Target, a putative Se/S carrier protein-like domain-containing protein from Chloroflexota: MKEFVLLVYTSSHAIGIEKKLKNLGVPCKLSSIPRNLSSDCGICVRFDEIGLKTVEDLVKTLPFDIQEIVALES

Starting nanobody (VHH): QVQLQESGGGLVQAGGSLTLSCAVSGLTLTIITLGWFRQAPGKEREFVAAIVWLTGSTYYTDSVKGRFTISRDNAKNTVFLQMNSLKPEDTAVYYCAASKRLSQKTFGDPSRIDYWGQGTQVTVSS

Folding the sequences together gives this model.
Amino acid sequence: MKEFVLLVYTSSHAIGIEKKLKNLGVPCKLSSIPRNLSSDCGICVRFDEIGLKTVEDLVKTLPFDIQEIVALES
Amino acid sequence: QVQLQESGGGLVQAGGSLTLSCAVSGLTLTIITLGWFRQAPGKEREFVAAIVWLTGSTYYTDSVKGRFTISRDNAKNTVFLQMNSLKPEDTAVYYCAASKRLSQKTFGDPSRIDYWGQGTQVTVSS
Repeated sequence: MKEFVLLVYTSSHAIGIEKKLKNLGVPCKLSSIPRNLSSDCGICVRFDEIGLKTVEDLVKTLPFDIQEIVALES
Repeated sequence: QVQLQESGGGLVQAGGSLTLSCAVSGLTLTIITLGWFRQAPGKEREFVAAIVWLTGSTYYTDSVKGRFTISRDNAKNTVFLQMNSLKPEDTAVYYCAASKRLSQKTFGDPSRIDYWGQGTQVTVSS
């Protein structure tokens, strides 16, 4: 199963996004930033390919910017 | 190694149509988006269209909406750009592009592209 991280600018953004995704029934968790990535924030939202479309759609509705979505290397 | 090979460019009269193809070899699991940029003489390379490989979601720059359609053929690892109602302003070298990243606000940022094709010339005469 291909996995992704959603990188954010603040921890409160990550926490809020995780809550919204869980309310939508999308499996996800807060996680530390993978070692080969960088972000202004030390945590990200981790999710899998089944959730990707829902994450894309959610991000379009947020009142703040996210940094980016990155596919994890296996 | 990811390699991108464009084809389908050429000369066409205004109002005409062309289909560009991009054959992708060495596609890795980390590639999220594939798409097209273009560069007209004297201008910077600009975003045209993108498709998220796994979801099929598509994104377009405003000047091509309703005229261009990006699509994919998963079995052949090929991305297409159908260009209809072509205008002289569409004249450019078109580049296939691939990225490990997805950000709606930075689709037009060439620095976020991980792989580029060699480009194919599209010329639209009046």

The site centered on a target strand running from Gln67 to Ala71, together with Lys2, Phe4 and the helix bearing Leu52, Lys53, Glu56 and Lys60. The nanobody's CDR1 lay against Lys2, Phe4 and the strand's end, CDR2 met the helix, and CDR3 ran along the strand. Numbering is sequential along each chain rather than by an antibody scheme, and all mutations are in the binder. Every structure and change in binding was computed, not measured.

## Mutant 1: L29S+L54D

In CDR1, Leu29 touched target Lys2 and made a backbone hydrogen bond to it, while Leu54 in CDR2 rested against target Phe4 and Leu52. Predicted affinity was higher, and this mutant became the current lead. Ser29 kept the bond, Asp54 formed a salt bridge with Lys2 despite nearby target Glu49, and binder Gln104 reached the helix. The charge pair may have helped, though neither mutation was tested alone.

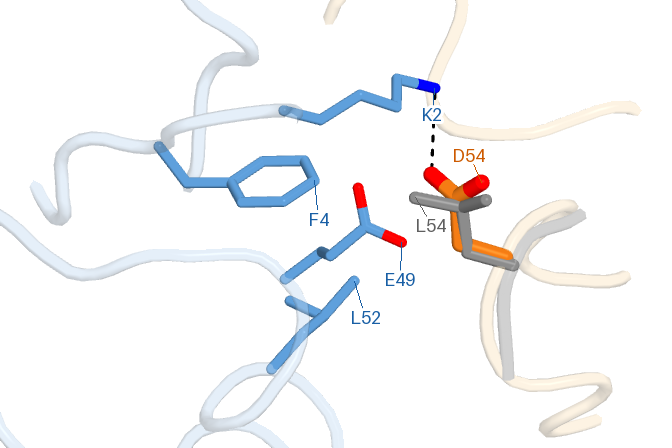
L54D near target Lys2, Phe4, Glu49 and Leu52, with the old side chain gray, the new one orange and target residues blue. The close-ups each come from a single predicted structure, whose polar contacts are dashed; a bond that most other predictions lack is treated as absent in the text.

## Mutant 2: S29Q

Ser29 made a backbone hydrogen bond to target Lys2. Glutamine was predicted to be neutral, so the current lead stood. Gln29 kept that bond and added one to target Ser74, which apparently brought little at this edge of the site.

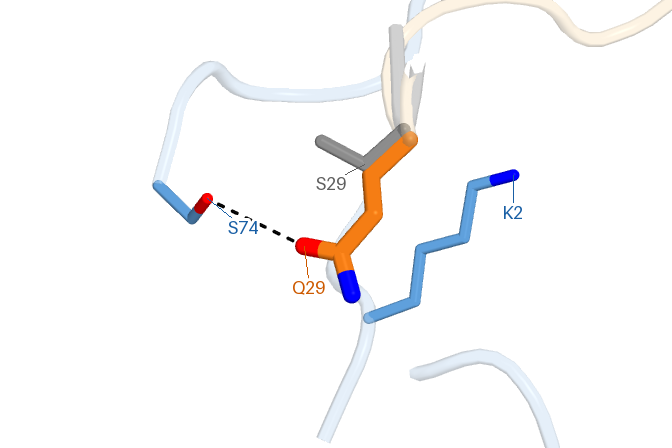
S29Q with target Lys2 and Ser74.

## Mutant 3: I32L

Ile32 in CDR1 lay against the hydrophobic target residues Phe4 and Ile69. Computed binding went up, and the mutation was carried forward. Leu32 touched the same pair, but binder Lys100 gained contact with target Val70 and a backbone hydrogen bond with Ala71, while Gln104 lost its helix contacts. Leucine's different branching may have let CDR3 settle closer to the strand.

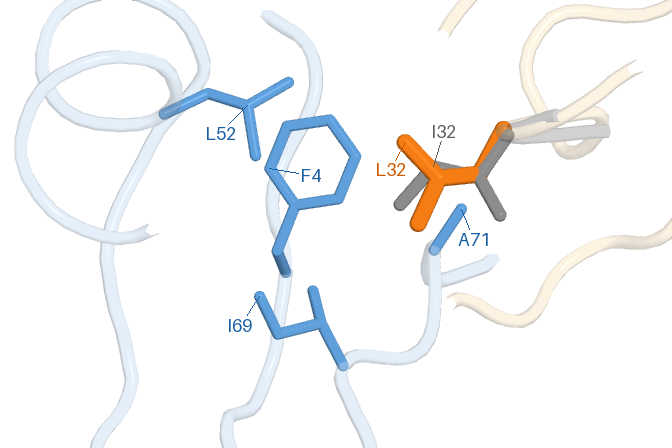
I32L among target Phe4, Leu52, Ile69 and Ala71.

## Mutant 4: L102G+R112N

Within CDR3, Leu102 touched target Glu56 and Ile69 and paired its backbone with Ile69; Arg112 formed a salt bridge with target Glu68. The combination was predicted to be harmful. Gly102 retained only the backbone bond, Asn112 had no lasting target contact, and binder Tyr59 lost its hydrogen bond to Glu56. Lost packing, lost charge or both could have been responsible.

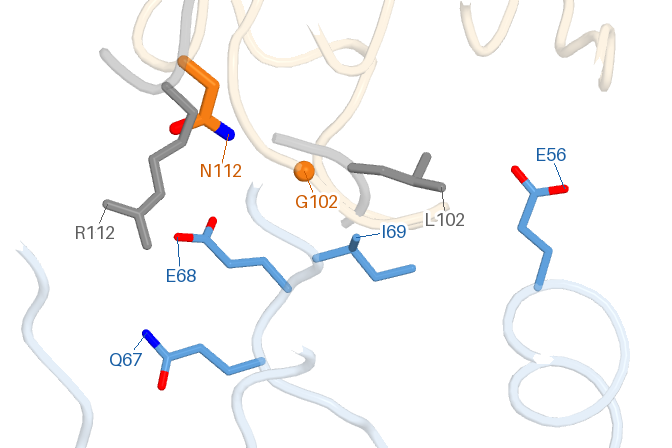
L102G+R112N with target Glu56, Gln67, Glu68 and Ile69.

## Mutant 5: L102I

Leu102 spanned target Glu56 on the helix and Ile69 on the strand. With its isomer, predicted affinity was lower. Ile102 kept both the backbone bond and the packing with Ile69 but no longer reached Glu56, and binder Leu32 lost contact with Ile69. Branching next to the backbone probably fitted this space less well.

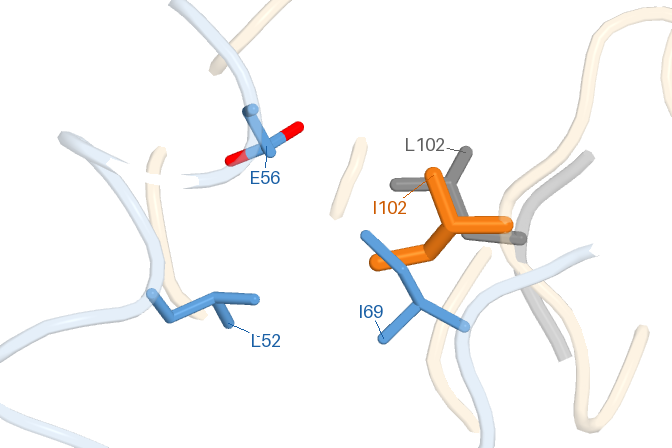
L102I with target Leu52, Glu56 and Ile69.

## Mutant 6: S57I+L102A

Ser57 in CDR2 hydrogen-bonded to target Lys53 and Glu56, and Leu102 touched Glu56 and Ile69. Computed binding fell sharply. No reliable complex emerged, so new contacts could not be assigned. Removing a hydroxyl beside charged residues and shortening the leucine were both plausible costs.

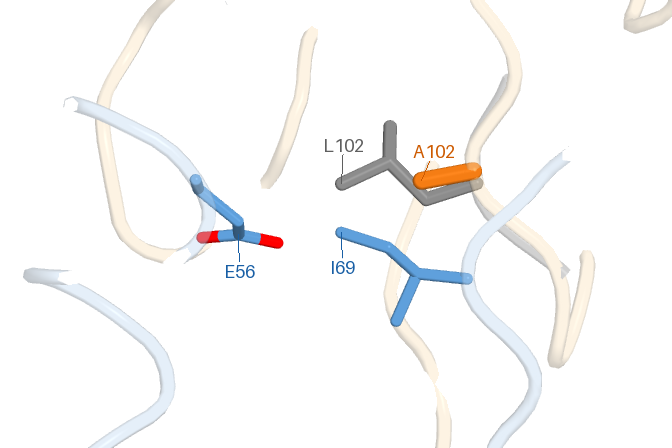
L102A with target Glu56 and Ile69.

## Mutant 7: S57A+L102Y

This pair also replaced Ser57, bonded to target Lys53 and Glu56, and Leu102, lodged between Glu56 and Ile69. It was predicted to be strongly deleterious. Ala57 made no consistent contact, Tyr102 held only Ile69, and the nanobody shifted on the target. The missing hydroxyl or the bulky ring may have displaced it.

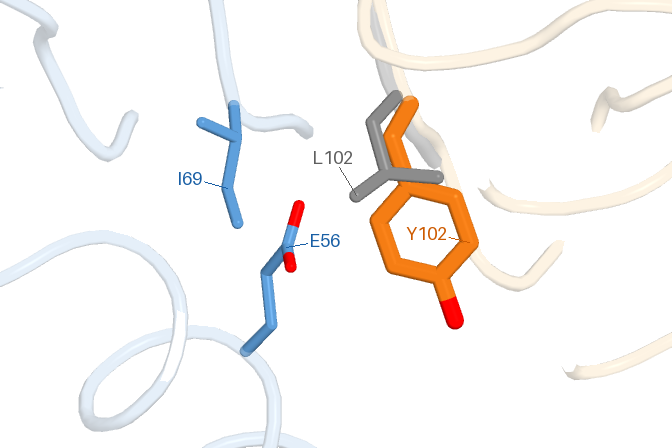
L102Y with target Glu56 and Ile69.

## Mutant 8: K100Y+L102P+Q104L

Lys100 touched target Val70, Leu102 touched Glu56 and Ile69, and both made backbone bonds to the strand; Gln104 only grazed target Val59 and Lys60. Predicted affinity was far lower, and the binder could not be placed with confidence. Proline lacks a backbone NH and may have disrupted strand pairing, but the mutations' effects could not be separated.

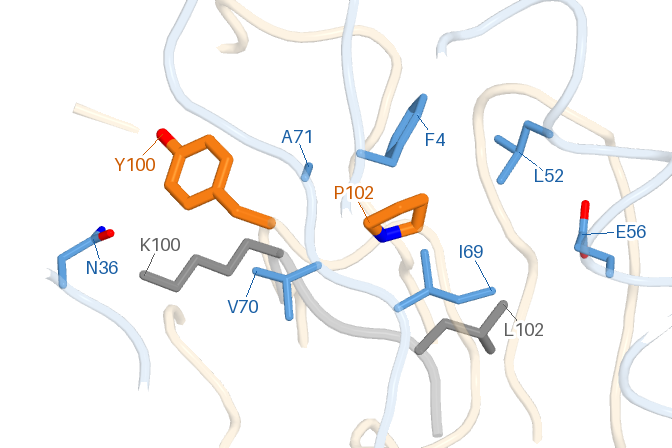
K100Y+L102P laid onto the earlier design's pose, with target Phe4, Glu56, Ile69, Val70 and Ala71.

## Mutant 9: R101F

Arg101 in CDR3 lay across target Glu68 and Val70, forming a salt bridge with the glutamate. Phenylalanine was predicted to be very harmful. It still covered both residues, but the bridge was gone. Placing a wholly nonpolar side chain against the carboxylate was a likely cost.

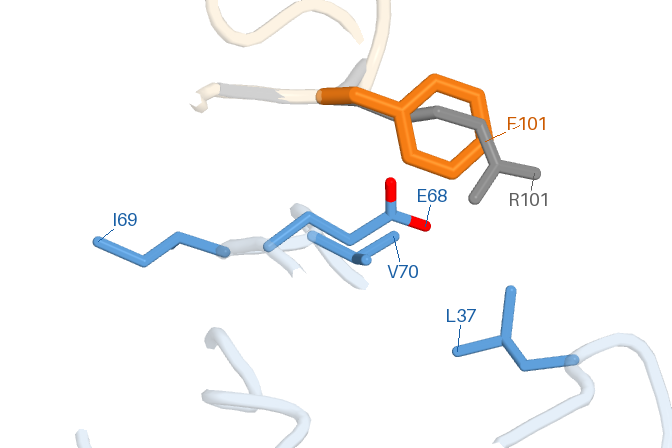
R101F with target Leu37, Glu68, Ile69 and Val70.

## Mutant 10: S103Y

Ser103 hydrogen-bonded to the backbone of target Gln67 and touched Glu68. Computed binding went down steeply. Tyr103 bonded to Glu68 instead, and binder Gln104 picked up contacts with target Ile66. These apparently did not replace a small hydroxyl's close fit to the strand backbone.

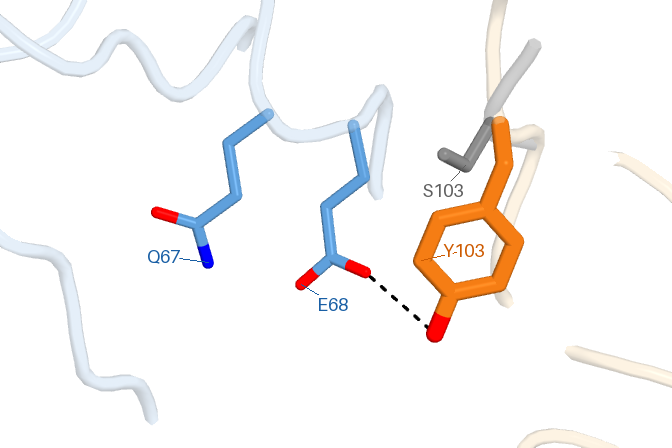
S103Y with target Gln67 and Glu68.

## Mutant 11: T30S+R101Y+P110L

Thr30 touched target Glu73, Arg101 covered Val70 and salt-bridged Glu68, and Pro110 had no regular target contact. Together the mutations were predicted to be beneficial, giving a new current lead. Ser30 still met Glu73, Tyr101 covered Glu68 and Val70, and Leu110 stayed clear of the target. Binder Arg112 now lay against Glu68 as well as bridging to it. Tyrosine's hydroxyl may have suited this partly polar surface better than bare phenylalanine, but no single mutation could be credited.

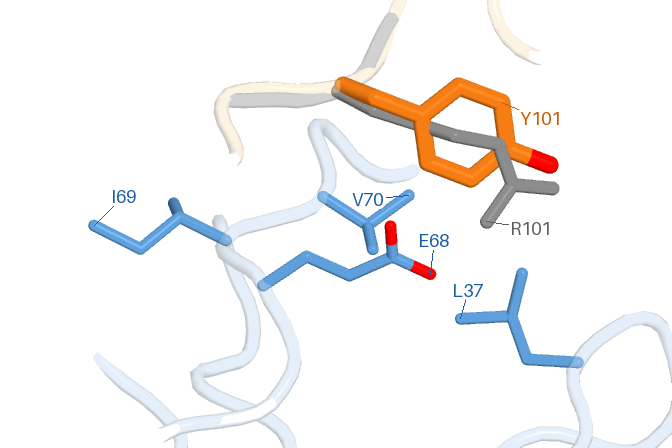
R101Y with target Leu37, Glu68, Ile69 and Val70.

## Mutant 12: S30G+L32F+Y101L

Ser30 met target Glu73, Leu32 nestled against Phe4, Leu52 and Ile69, and Tyr101 covered Glu68 and Val70. Predicted affinity dropped greatly, with no trustworthy arrangement of the complex. Phe32 may have crowded the hydrophobic patch, although the other two mutations could also have contributed.

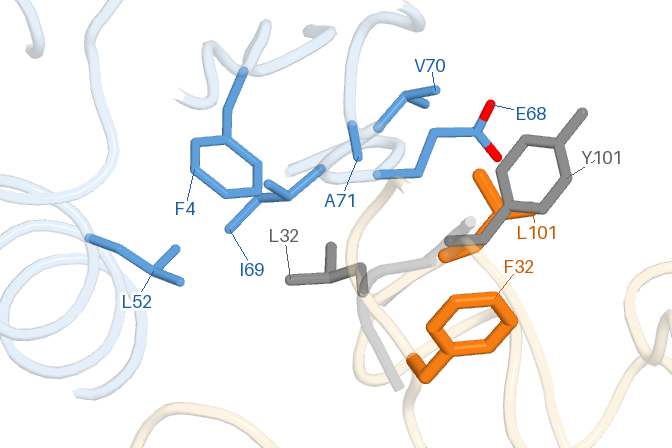
L32F+Y101L with target Phe4, Leu52, Glu68, Ile69 and Val70.

## Mutant 13: K100Y

Lys100 lay along target Val70 and shared a backbone bond with Ala71. On its own, tyrosine was predicted to be highly deleterious. The bond survived, but the Val70 contact vanished, as did binder Ser30's contact with target Glu73. A rigid ring probably could not follow the surface as lysine's flexible chain did.

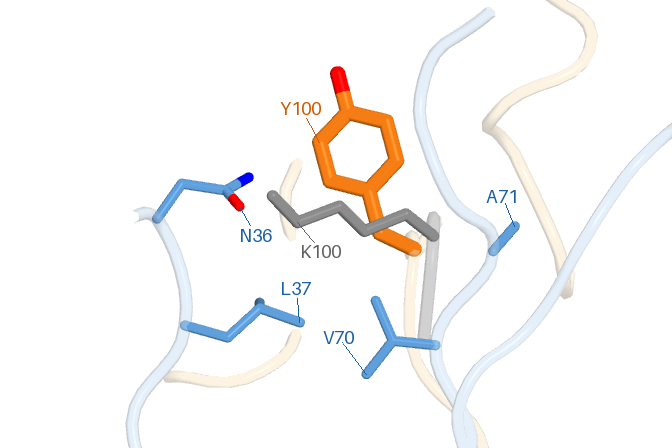
K100Y with target Asn36, Leu37, Val70 and Ala71.

## Mutant 14: S29D+Y101L+R112K

Ser29 touched target Lys2 and hydrogen-bonded to Ser74, Tyr101 covered Glu68 and Val70, and Arg112 lay against Glu68 in a salt bridge. Computed binding went far down. Yet Asp29 bonded to Lys2 and Ser74, Leu101 touched both former partners, and Lys112 kept the bridge, though with less packing. The contacts did not explain so large a loss.

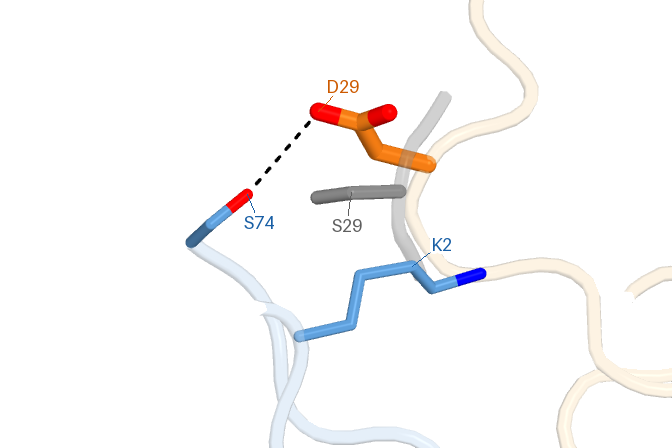
S29D with target Lys2 and Ser74.

## Mutant 15: S29L+S30T+L110P

These mutations restored three starting residues, replacing Ser29 at target Lys2 and Ser74, Ser30 at Glu73, and the noncontacting Leu110. The reversion was predicted to be harmful. Leu29 touched Lys2 but lacked the Ser74 bond, Thr30 still met Glu73, and Pro110 remained uninvolved. The lost bond or altered loop shape may have mattered.

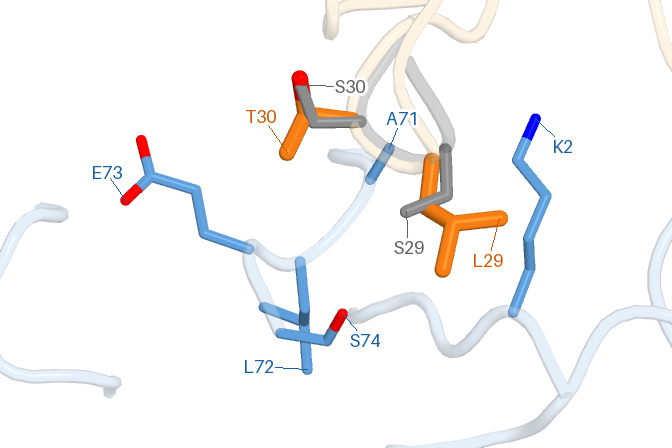
S29L+S30T with target Lys2, Glu73 and Ser74.

## Mutant 16: K100E

Lys100 contacted target Val70 and the backbone of Ala71. Reversing its charge left predicted affinity much lower. Glu100 only brushed the strand, and binder Ser29 lost its contacts with target Lys2 and Ser74. A shorter, negative side chain probably both covered Val70 poorly and suited this acidic region badly.

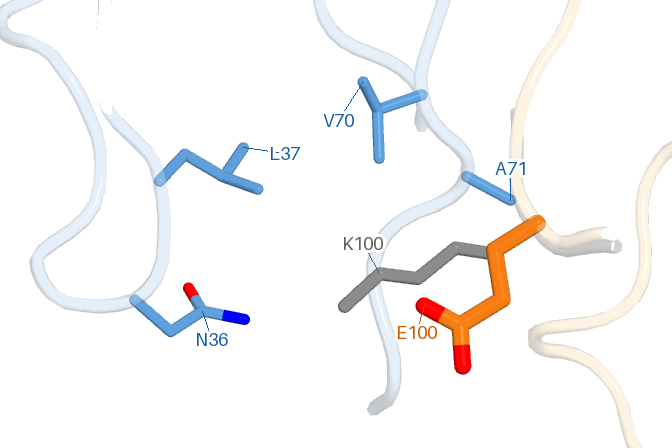
K100E with target Asn36, Leu37, Val70 and Ala71.

## Mutant 17: L102V

Leu102 filled the space between target Glu56 and Ile69. Valine was predicted to be severely harmful. It preserved the backbone bond with Ile69 but lost both side-chain contacts, and binder Tyr59 no longer bonded to Glu56. As with isoleucine, hydrophobicity without leucine's reach seemed insufficient.

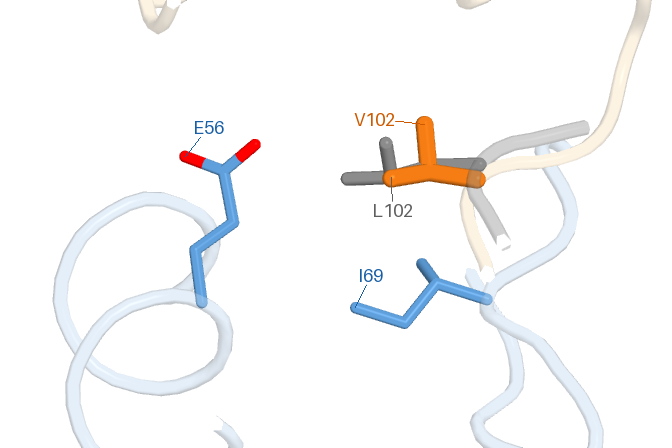
L102V with target Glu56 and Ile69.

## The resulting design

Mutant 11 was the best overall: QVQLQESGGGLVQAGGSLTLSCAVSGLTSSILTLGWFRQAPGKEREFVAAIVWDTGSTYYTDSVKGRFTISRDNAKNTVFLQMNSLKPEDTAVYYCAASKYLSQKTFGDLSRIDYWGQGTQVTVSS

It carried L29S+T30S+I32L+L54D+R101Y+P110L. Its predicted affinity was much higher than the starting nanobody's, and its interface was modelled with confidence.

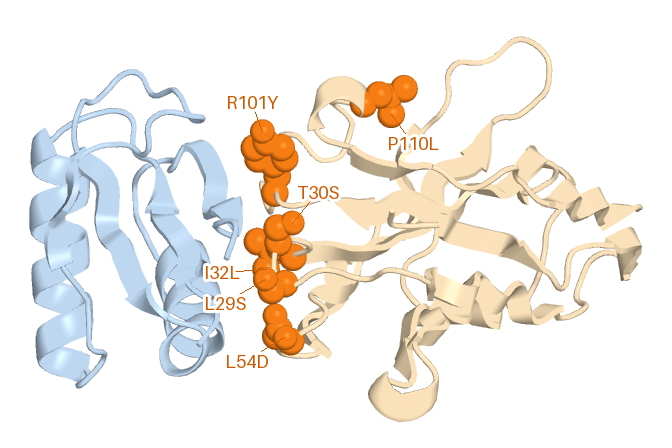
The final complex, with the target pale blue, the binder pale orange and side chains differing from the start as orange spheres.

## What the predictions favored

The predictions favored a CDR3 paired with the target strand. That meant binder Leu102 spanning target Glu56 and Ile69, Lys100 along Val70 and Ala71, and a small Ser103 at the Gln67 backbone. Single substitutions at these positions all lowered computed binding, even when backbone bonds survived. Target Glu68 appeared to suit arginine or tyrosine at binder position 101, supported by Arg112.

Leucine was preferred to isoleucine at binder position 32, against target Phe4, Leu52 and Ile69. Polar groups served the surroundings: binder Thr55, Ser57 and Tyr59 at target Glu56, Asp54 at Lys2, and Lys105 at Asp65, though none was tested in isolation. Binder position 29 accepted serine or glutamine.

The predictions argued against shortening or β-branching Leu102, putting tyrosine or glutamate at 100, placing tyrosine at 103, and setting phenylalanine at 101 against the target's Glu68.